# Nanobody designs against a DUF5071 domain-containing protein

The target was a DUF5071 domain-containing protein from Acholeplasmataceae.

Target sequence: MTGDILKLLSELNWNNKEKQTIAIKVLSSRKDYNFKMLIAPLQNEFYENQGIWWKDIALGCAIVLSNKSDSEIINLLPDLLVWLQDLNWPGAVEVFERLKKIPYLLIKKYLNDTIYKAQIENDDQWIEWLTLLNKSLLTL

Starting nanobody, numbered sequentially along the chain: QVQLVESGGGLVQPGGRLRLSCAASGFTSSIVAMQWYRQSPGTERELVAAIIIKDGSTDYGDSVKGRFTISRDNAKTTVYLEMNSLKPEDTATYYCSAAAGYDLYWGRGTQVTVSS

Computed backbone of the complex, before any changes:
């Protein structure tokens, strides 16, 4: 990861709205970084080693992801569905709303696979949110 | 300016058939998928049919499987919903939707009424 991308990711922090707004705009348009880095709950160890608390940047990350096209995030869908384990996590609601805009046919398999995983793990909260997403995609 | 224009709705008797069309224009991003939703008074919109524009793969809501068929034209800018064996419970406003970029776009809807 380049130093300028890491700097932009660190500036997604909620504590400075001016820097956050700029970082969101730049990261939303840039294509030259690994978008998995925007999935803040799954990158917590990496960010901690950089002195960054993932919860401080998570909302900014989710907003950037919301500005990515369906084709840009299709390979991230299994990881994005993990963010729904706890809708109190910063960015989780924004990810949920973005996923509602994906054509059901594109997300159907990933969603079913993830519901199955959540059931095996007995993660009732994750099951609840995944089931709500599934219903929202089918009924609006 | 982005437009989705539905047509082909109308009044039909039970067991009848209709063909809906949705013409897309003005999109600057490639359309990934087009969909049909429907809504009856007092209900939420529900997915009826979907098609992936590039490869033509389709899916259907359970209540319409085997009776409705979604398809696309060769230019991939118009989709159709062929509705057969229509039932009174199919009465609804039918809305076309297109996924392009990071958003969903909606048409104004066309009314289908199935009544004797």
């Amino acid at each position: 990861m380049t130093g300028d991308i890491l700097k932009l990711l660190s500036e997604l922090n909620w504590n400075n709205k001016e820097k956050q707004t700029i970082a969101i705009k730049v990261l939303s348009s840039r294509k030259d970084y690994n978008f998995k880095m925007l999935i803040a709950p799954l990158q917590n160890e990496f960010y901690e080693n950089q002195g960054i608390w993932w919860k401080d940047i998570a909302l900014g990350c989710a907003i950037v992801l919301s500005n990515k096209s369906d084709s840009e995030i299709i390979n991230l869908l299994p990881d994005l569905l993990v963010w729904l384990q706890d809708l109190n996590w910063p960015g989780a609601v924004e990810v949920f709303e973005r996923l509602k805009k994906i054509p059901y046919l594109l997300i159907k398999k990933y969603l079913n696979d993830t519901i199955y995983k959540a059931q095996i793990e007995n993660d009732d909260q994750w099951i609840e949110w995944l089931t709500l997403l599934n219903k929202s995609l089918l009924t609006l | 300016q982005v437009q989705l224009v539905e047509s082909g709705g109308g009044l039909v008797q039970p067991g009848g058939r209709l063909r809906l069309s949705c013409a897309a224009s003005g999109f600057t991003s490639s359309i990934v998928a087009m969909q049909w939703y429907r809504q009856s008074p007092g209900t939420e919109r529900e997915l009826v049919a979907a098609i992936i524009i590039k490869d033509g793969s389709t899916d259907y809501g359970d209540s319409v499987k085997g009776r409705f068929t979604i398809s696309r034209d060769n230019a991939k800018t118009t989709v159709y919903l062929e509705m057969n064996s229509l039932k009174p419970e199919d009465t609804a406003t039918y809305y076309c939707s297109a996924a392009a970029g990071y958003d969903l776009y909606w048409g104004r809807g066309t009314q289908v009424t199935v009544s004797s």

All structures and binding effects described here were computed, and none was measured.

1. A33G/G101A made the starting nanobody a poorer predicted binder, and the mutations were dropped. In the parent, A33 of CDR1 rested against target P103, while G101 of CDR3 formed a backbone hydrogen bond with target D70. The variant could not be placed reliably on the target. Removing the methyl group at position 33 may have cost a useful nonpolar contact, but the two effects could not be separated.

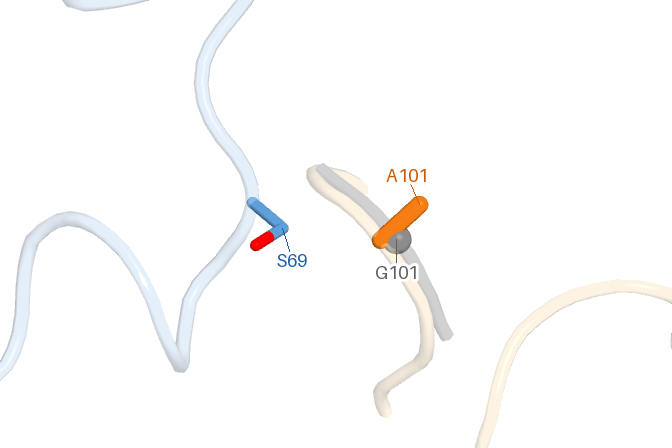
G101A beside target S69, with the old side chain in gray, the new one in orange and the target's residues in blue. In every panel, a dashed line is a polar contact in that particular model; the text counts only contacts that most of the models share.

2. With I52L/S57A, both in CDR2, the modelled interface improved, and this design became the parent. L52 lay against target L105 and L106, as the isoleucine had, and position 57 only grazed target L105 before and after. Leucine branches farther from the backbone than isoleucine and may have fitted this hydrophobic patch better. The contact partners were unchanged, however, and neither mutation was tested alone.

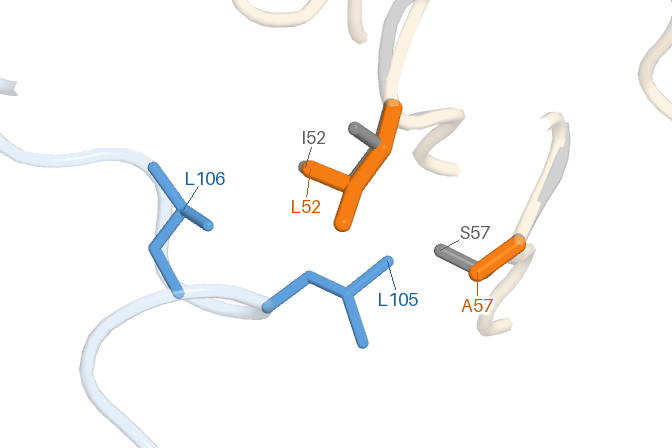
I52L/S57A with target L105 and L106.

3. Y102K, in CDR3, was predicted to boost binding greatly and was carried forward. The lysine took over the tyrosine's contact with target N67, and framework residue L47 gained a side-chain contact with target L138. The new positive charge also came close to target K101, which would ordinarily be unfavorable. A flexible, charged side chain may have suited this polar region better than an aromatic ring, but the contacts did not explain so large a gain.

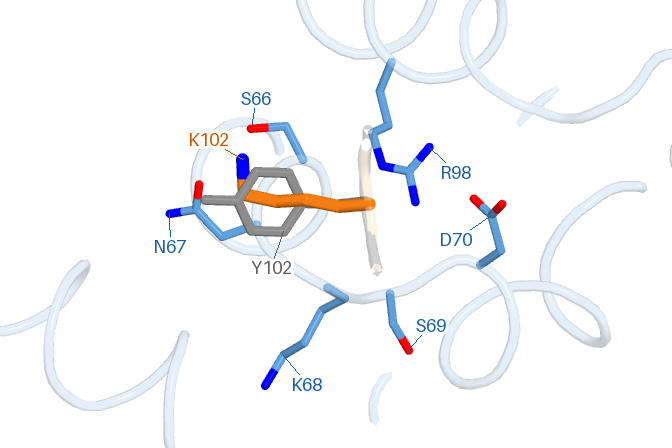
Y102K with target S66, N67, K68, S69, D70 and R98.

4. V32I/G101A was predicted to bind more weakly, so the parent was retained. In CDR1, V32 had touched target L106, whereas the longer isoleucine met target D70 instead. A101 preserved the backbone hydrogen bond to target D70, and framework E44 gained a hydrogen bond to target T139. Exchanging a hydrophobic partner for a charged one at position 32 was a possible cost in this setting, although neither mutation could be singled out.

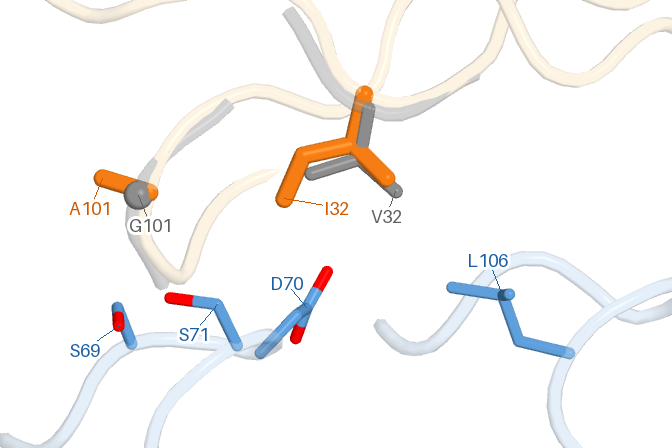
V32I/G101A with target S69, D70, S71 and L106.

5. A57P left predicted binding essentially unchanged and was not adopted. Like the alanine, the proline made only glancing contact with target L105. Proline restricts the backbone and removes an amide hydrogen, so the result suggested that this peripheral CDR2 position tolerated both changes.

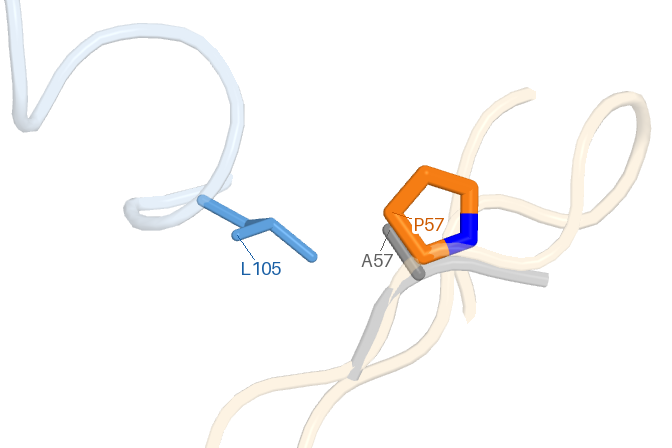
A57P beside target L105.

6. A33L caused the modelled interface to deteriorate sharply and was discarded. The parent's alanine sat directly against target P103, and with leucine there was no dependable model of the complex. Although leucine is also nonpolar, it probably needed more room than the proline ring left. Together with design 1, which included glycine here, this was consistent with a space suited to a methyl group.

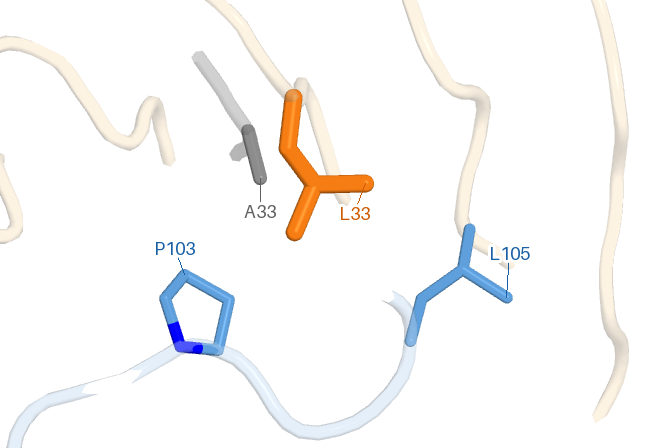
A33L with target P103 and L105.

7. L52W gave a much poorer predicted binder, and the leucine stayed. L52 had nestled against target L105 and L106, but the tryptophan variant had no well-defined binding position. Both isoleucine and leucine had been accommodated, which suggested that the patch accepted a medium aliphatic side chain and lacked space for a broad, rigid indole.

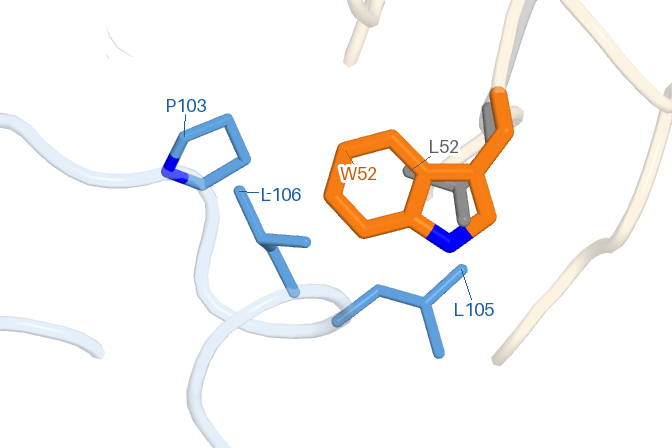
L52W with target P103, L105 and L106.

8. Q35Y/L52F was expected to hurt binding severely and was not kept. In the parent, Q35 of CDR1 lightly brushed target P103 and Y104, and L52 covered target L105 and L106. The placement of the variant was too uncertain to assign contacts. Two new aromatic rings may have crowded this short stretch of the target. That reading agreed with L52W, though the tyrosine could have contributed as well.

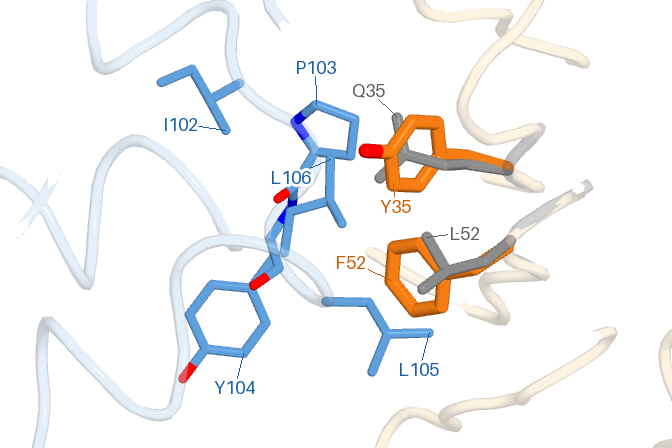
Q35Y/L52F laid onto the parent's pose, with target I102, P103, Y104, L105 and L106.

9. V32I/T58F/A99N was predicted to bind more tightly and became the new parent. In CDR3, N99 kept the alanine's contact with target P103 and added a hydrogen bond to the backbone of target K101. I32 moved from target L106 to D70 and P103, while CDR2 position 58 remained marginal to target L105. Elsewhere, binder E44 gained a salt bridge with target K135, and binder K102 was no longer close to the like charge of target K101. Binder D59 lost its contact with target L105, as did binder L104 with target K101. An amide reaching an exposed backbone group was a plausible source of the gain, but no variant isolated it.

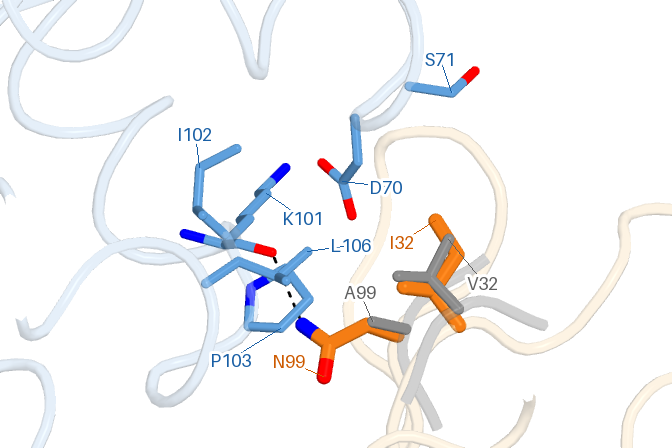
V32I and A99N with target D70, S71, K101, I102, P103 and L106.

10. A50F, in CDR2, was predicted to diminish binding substantially and was rejected. The alanine had touched target L105, and the phenylalanine spread across target P103, Y104 and L105. At the same time, framework L47 lost its contact with target Y104. The ring appeared to intrude on an already well-fitted surface, so its wider contact probably came at the expense of its neighbors.

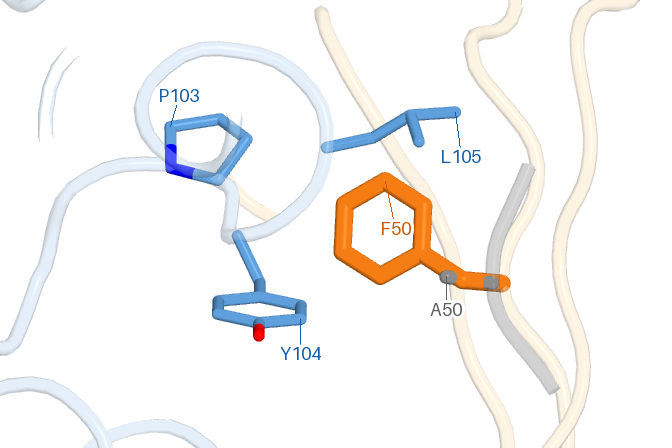
A50F with target P103, Y104 and L105.

11. The modelled interface deteriorated markedly with I32V/N99S/K102Y, leaving the parent in place. I32 had contacted target D70 and P103, N99 had hydrogen-bonded to the backbone of target K101, and K102 had rested on target N67. No trustworthy complex emerged for the variant. Restoring tyrosine reversed the favorable mutation of design 3, and serine may have been too short to stand in for asparagine, but the share of each mutation was unresolved.

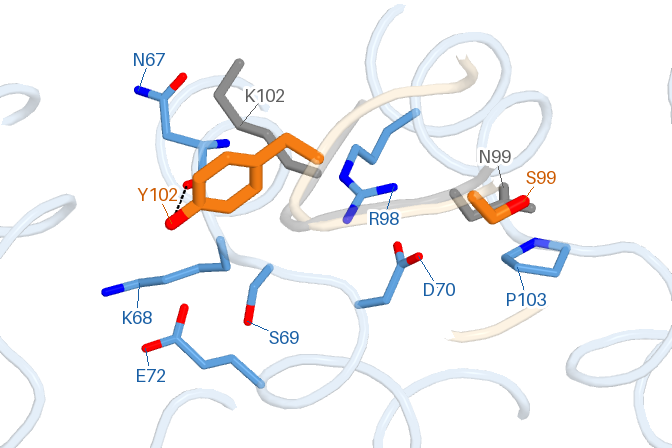
N99S and K102Y with target N67, K68, S69, D70, E72, R98 and P103.

12. A50Y/N99T/G101K was a far poorer predicted binder and was set aside. The mutations replaced the small residue against target L105, the amide bonded to the backbone of target K101, and the glycine paired with target D70. The variant's position on the target was uncertain. Tyrosine at position 50 may have repeated the crowding inferred for phenylalanine, although the branched threonine or the long lysine could also have disturbed CDR3.

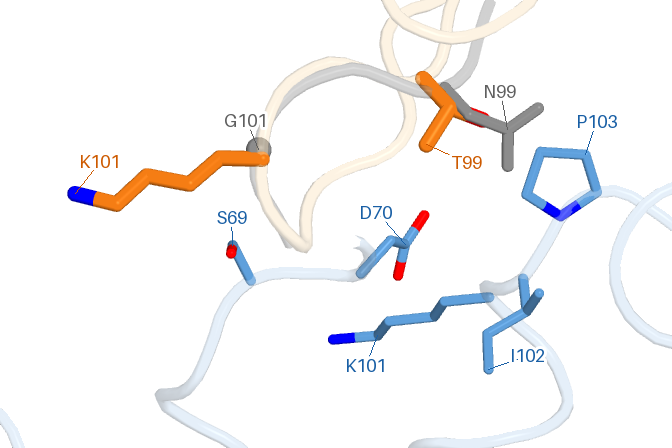
Binder mutations N99T and G101K with target S69, D70, K101, I102 and P103.

13. A57T/G101A made no appreciable difference to predicted binding, and the parent stood. T57 stayed at the fringe of target L105, and A101 retained the backbone hydrogen bond to target D70. That bond needs no side chain, and a methyl group seemed to fit beside it. G101A was therefore not necessarily responsible for the losses in designs 1 and 4, though those had different parents.

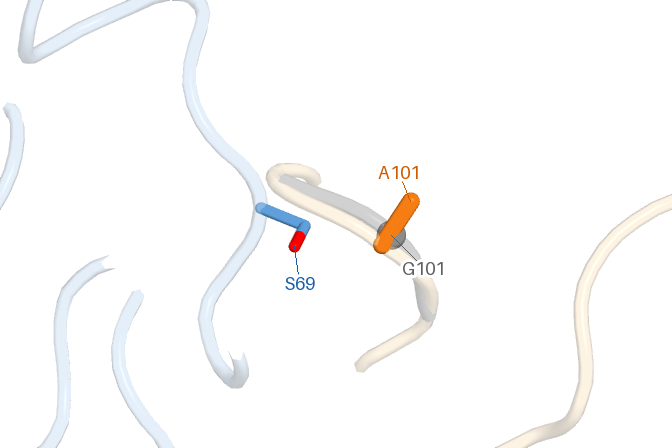
G101A beside target S69.

14. I32T/D59T/L104F was predicted to bind much more weakly and was not carried forward. T32 scarcely reached target D70 and P103. In CDR2, T59 touched target Y104 and L105 but gave up the aspartate's salt bridge with target K108, and the bridge between binder E44 and target K135 also disappeared. In CDR3, F104 made fuller contact with target L140 than the leucine had. The added contacts apparently did not offset the lost charge pairs and the looser fit at position 32.

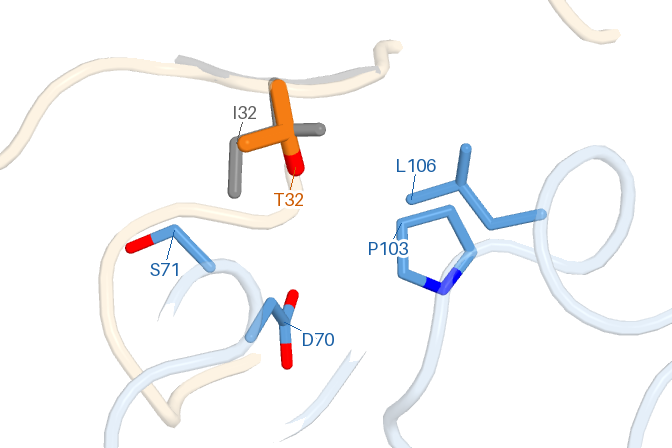
I32T with target D70, S71, P103 and L106.

15. L52P/G101S was expected to hurt binding considerably, and both mutations were dropped. P52 still met target L105 but no longer reached L106, and binder L47 lost its contact with target Y104. S101 kept the backbone hydrogen bond to target D70, and binder E44 gained a hydrogen bond to target T139. The proline was the likelier cause, since it covered less of the hydrophobic patch and could have strained CDR2, but it was not tested alone.

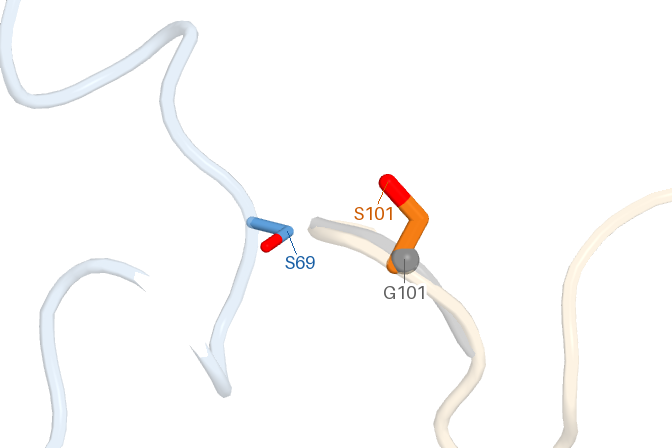
G101S beside target S69.

16. I51T/N99M/G101Y greatly diminished predicted binding, so the parent was kept. I51 of CDR2 had been only marginally in contact with target L105, whereas N99 and G101 had hydrogen-bonded to the backbone at target K101 and D70, respectively. The variant could not be positioned with confidence. Methionine lacks the asparagine's amide, tyrosine may have been too large for the close backbone approach, and threonine might have loosened the nanobody's own packing.

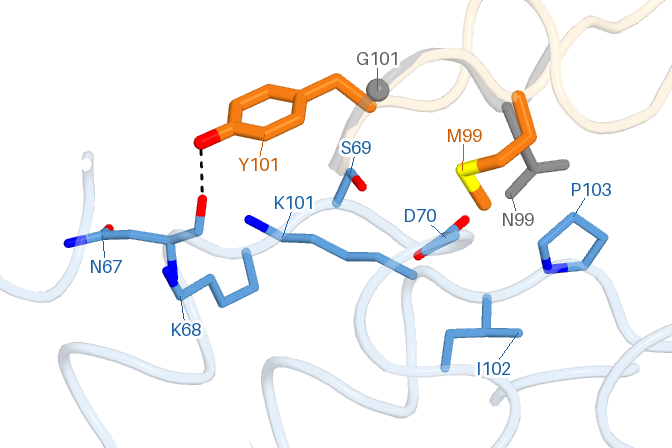
N99M and G101Y with target N67, K68, S69, D70, K101, I102 and P103.

17. D59R/N99D produced a far poorer predicted binder and was not adopted. The parent's D59 paired with target K108, and its N99 bonded to the backbone of target K101 while touching P103. No reliable binding arrangement was found for the variant. Arginine would have set a positive charge opposite target K108. Aspartate resembles asparagine in shape but cannot normally donate a hydrogen bond to a backbone carbonyl. Either change could have accounted for the loss.

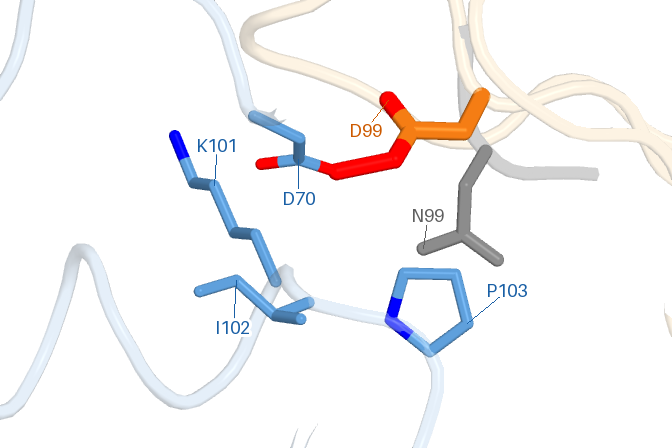
N99D with target D70, K101, I102 and P103.

The best design overall was design 9, which carried V32I/I52L/S57A/T58F/A99N/Y102K relative to the start. It had a confidently modelled interface and was predicted to bind much more tightly than the starting nanobody.

Final sequence: QVQLVESGGGLVQPGGRLRLSCAASGFTSSIIAMQWYRQSPGTERELVAAILIKDGAFDYGDSVKGRFTISRDNAKTTVYLEMNSLKPEDTATYYCSANAGKDLYWGRGTQVTVSS

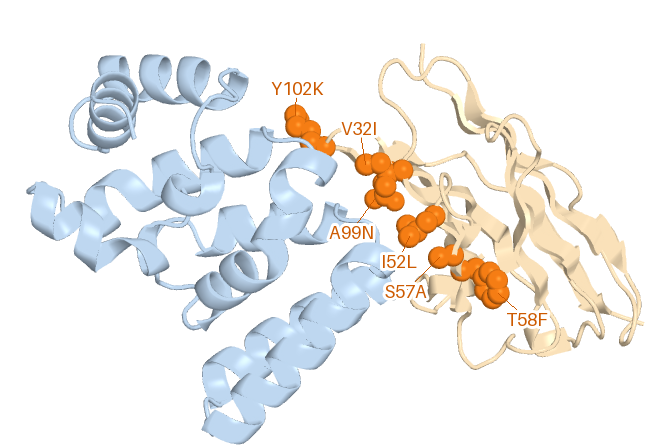
The whole final complex, with the target in pale blue, the binder in pale orange and the side chains that differ from the start as orange spheres.

The predictions favored a close, nonpolar fit around target P103 to L106. This meant alanine at binder positions 33 and 50 and a medium aliphatic residue at 52, where the best design had leucine. I32 also touched target P103, although V32I appeared in both a poorer and a better design. Position 57 tolerated several small residues.

Along the polar edge, the predictions favored lysine over tyrosine at binder position 102, beside target N67, the one gain traced to a single mutation. The best design also had N99 bonded to the backbone of target K101, glycine at 101 against the backbone of target D70 (alanine seemed acceptable), and acidic E44, D59 and D103 opposite target K135, K108 and K101, respectively. Framework residues Y37, R45, L47 and W106 held the target's end, from L137 to L140, through backbone hydrogen bonds and nonpolar contacts; they were never mutated, so their preferences remained untested.

The clearest thing to avoid was added bulk at binder positions 33, 50 and 52. On the weaker evidence of combined mutations, the predictions also disfavored proline at 52, large side chains at 101, replacing N99, and removing or reversing the negative charge at 59.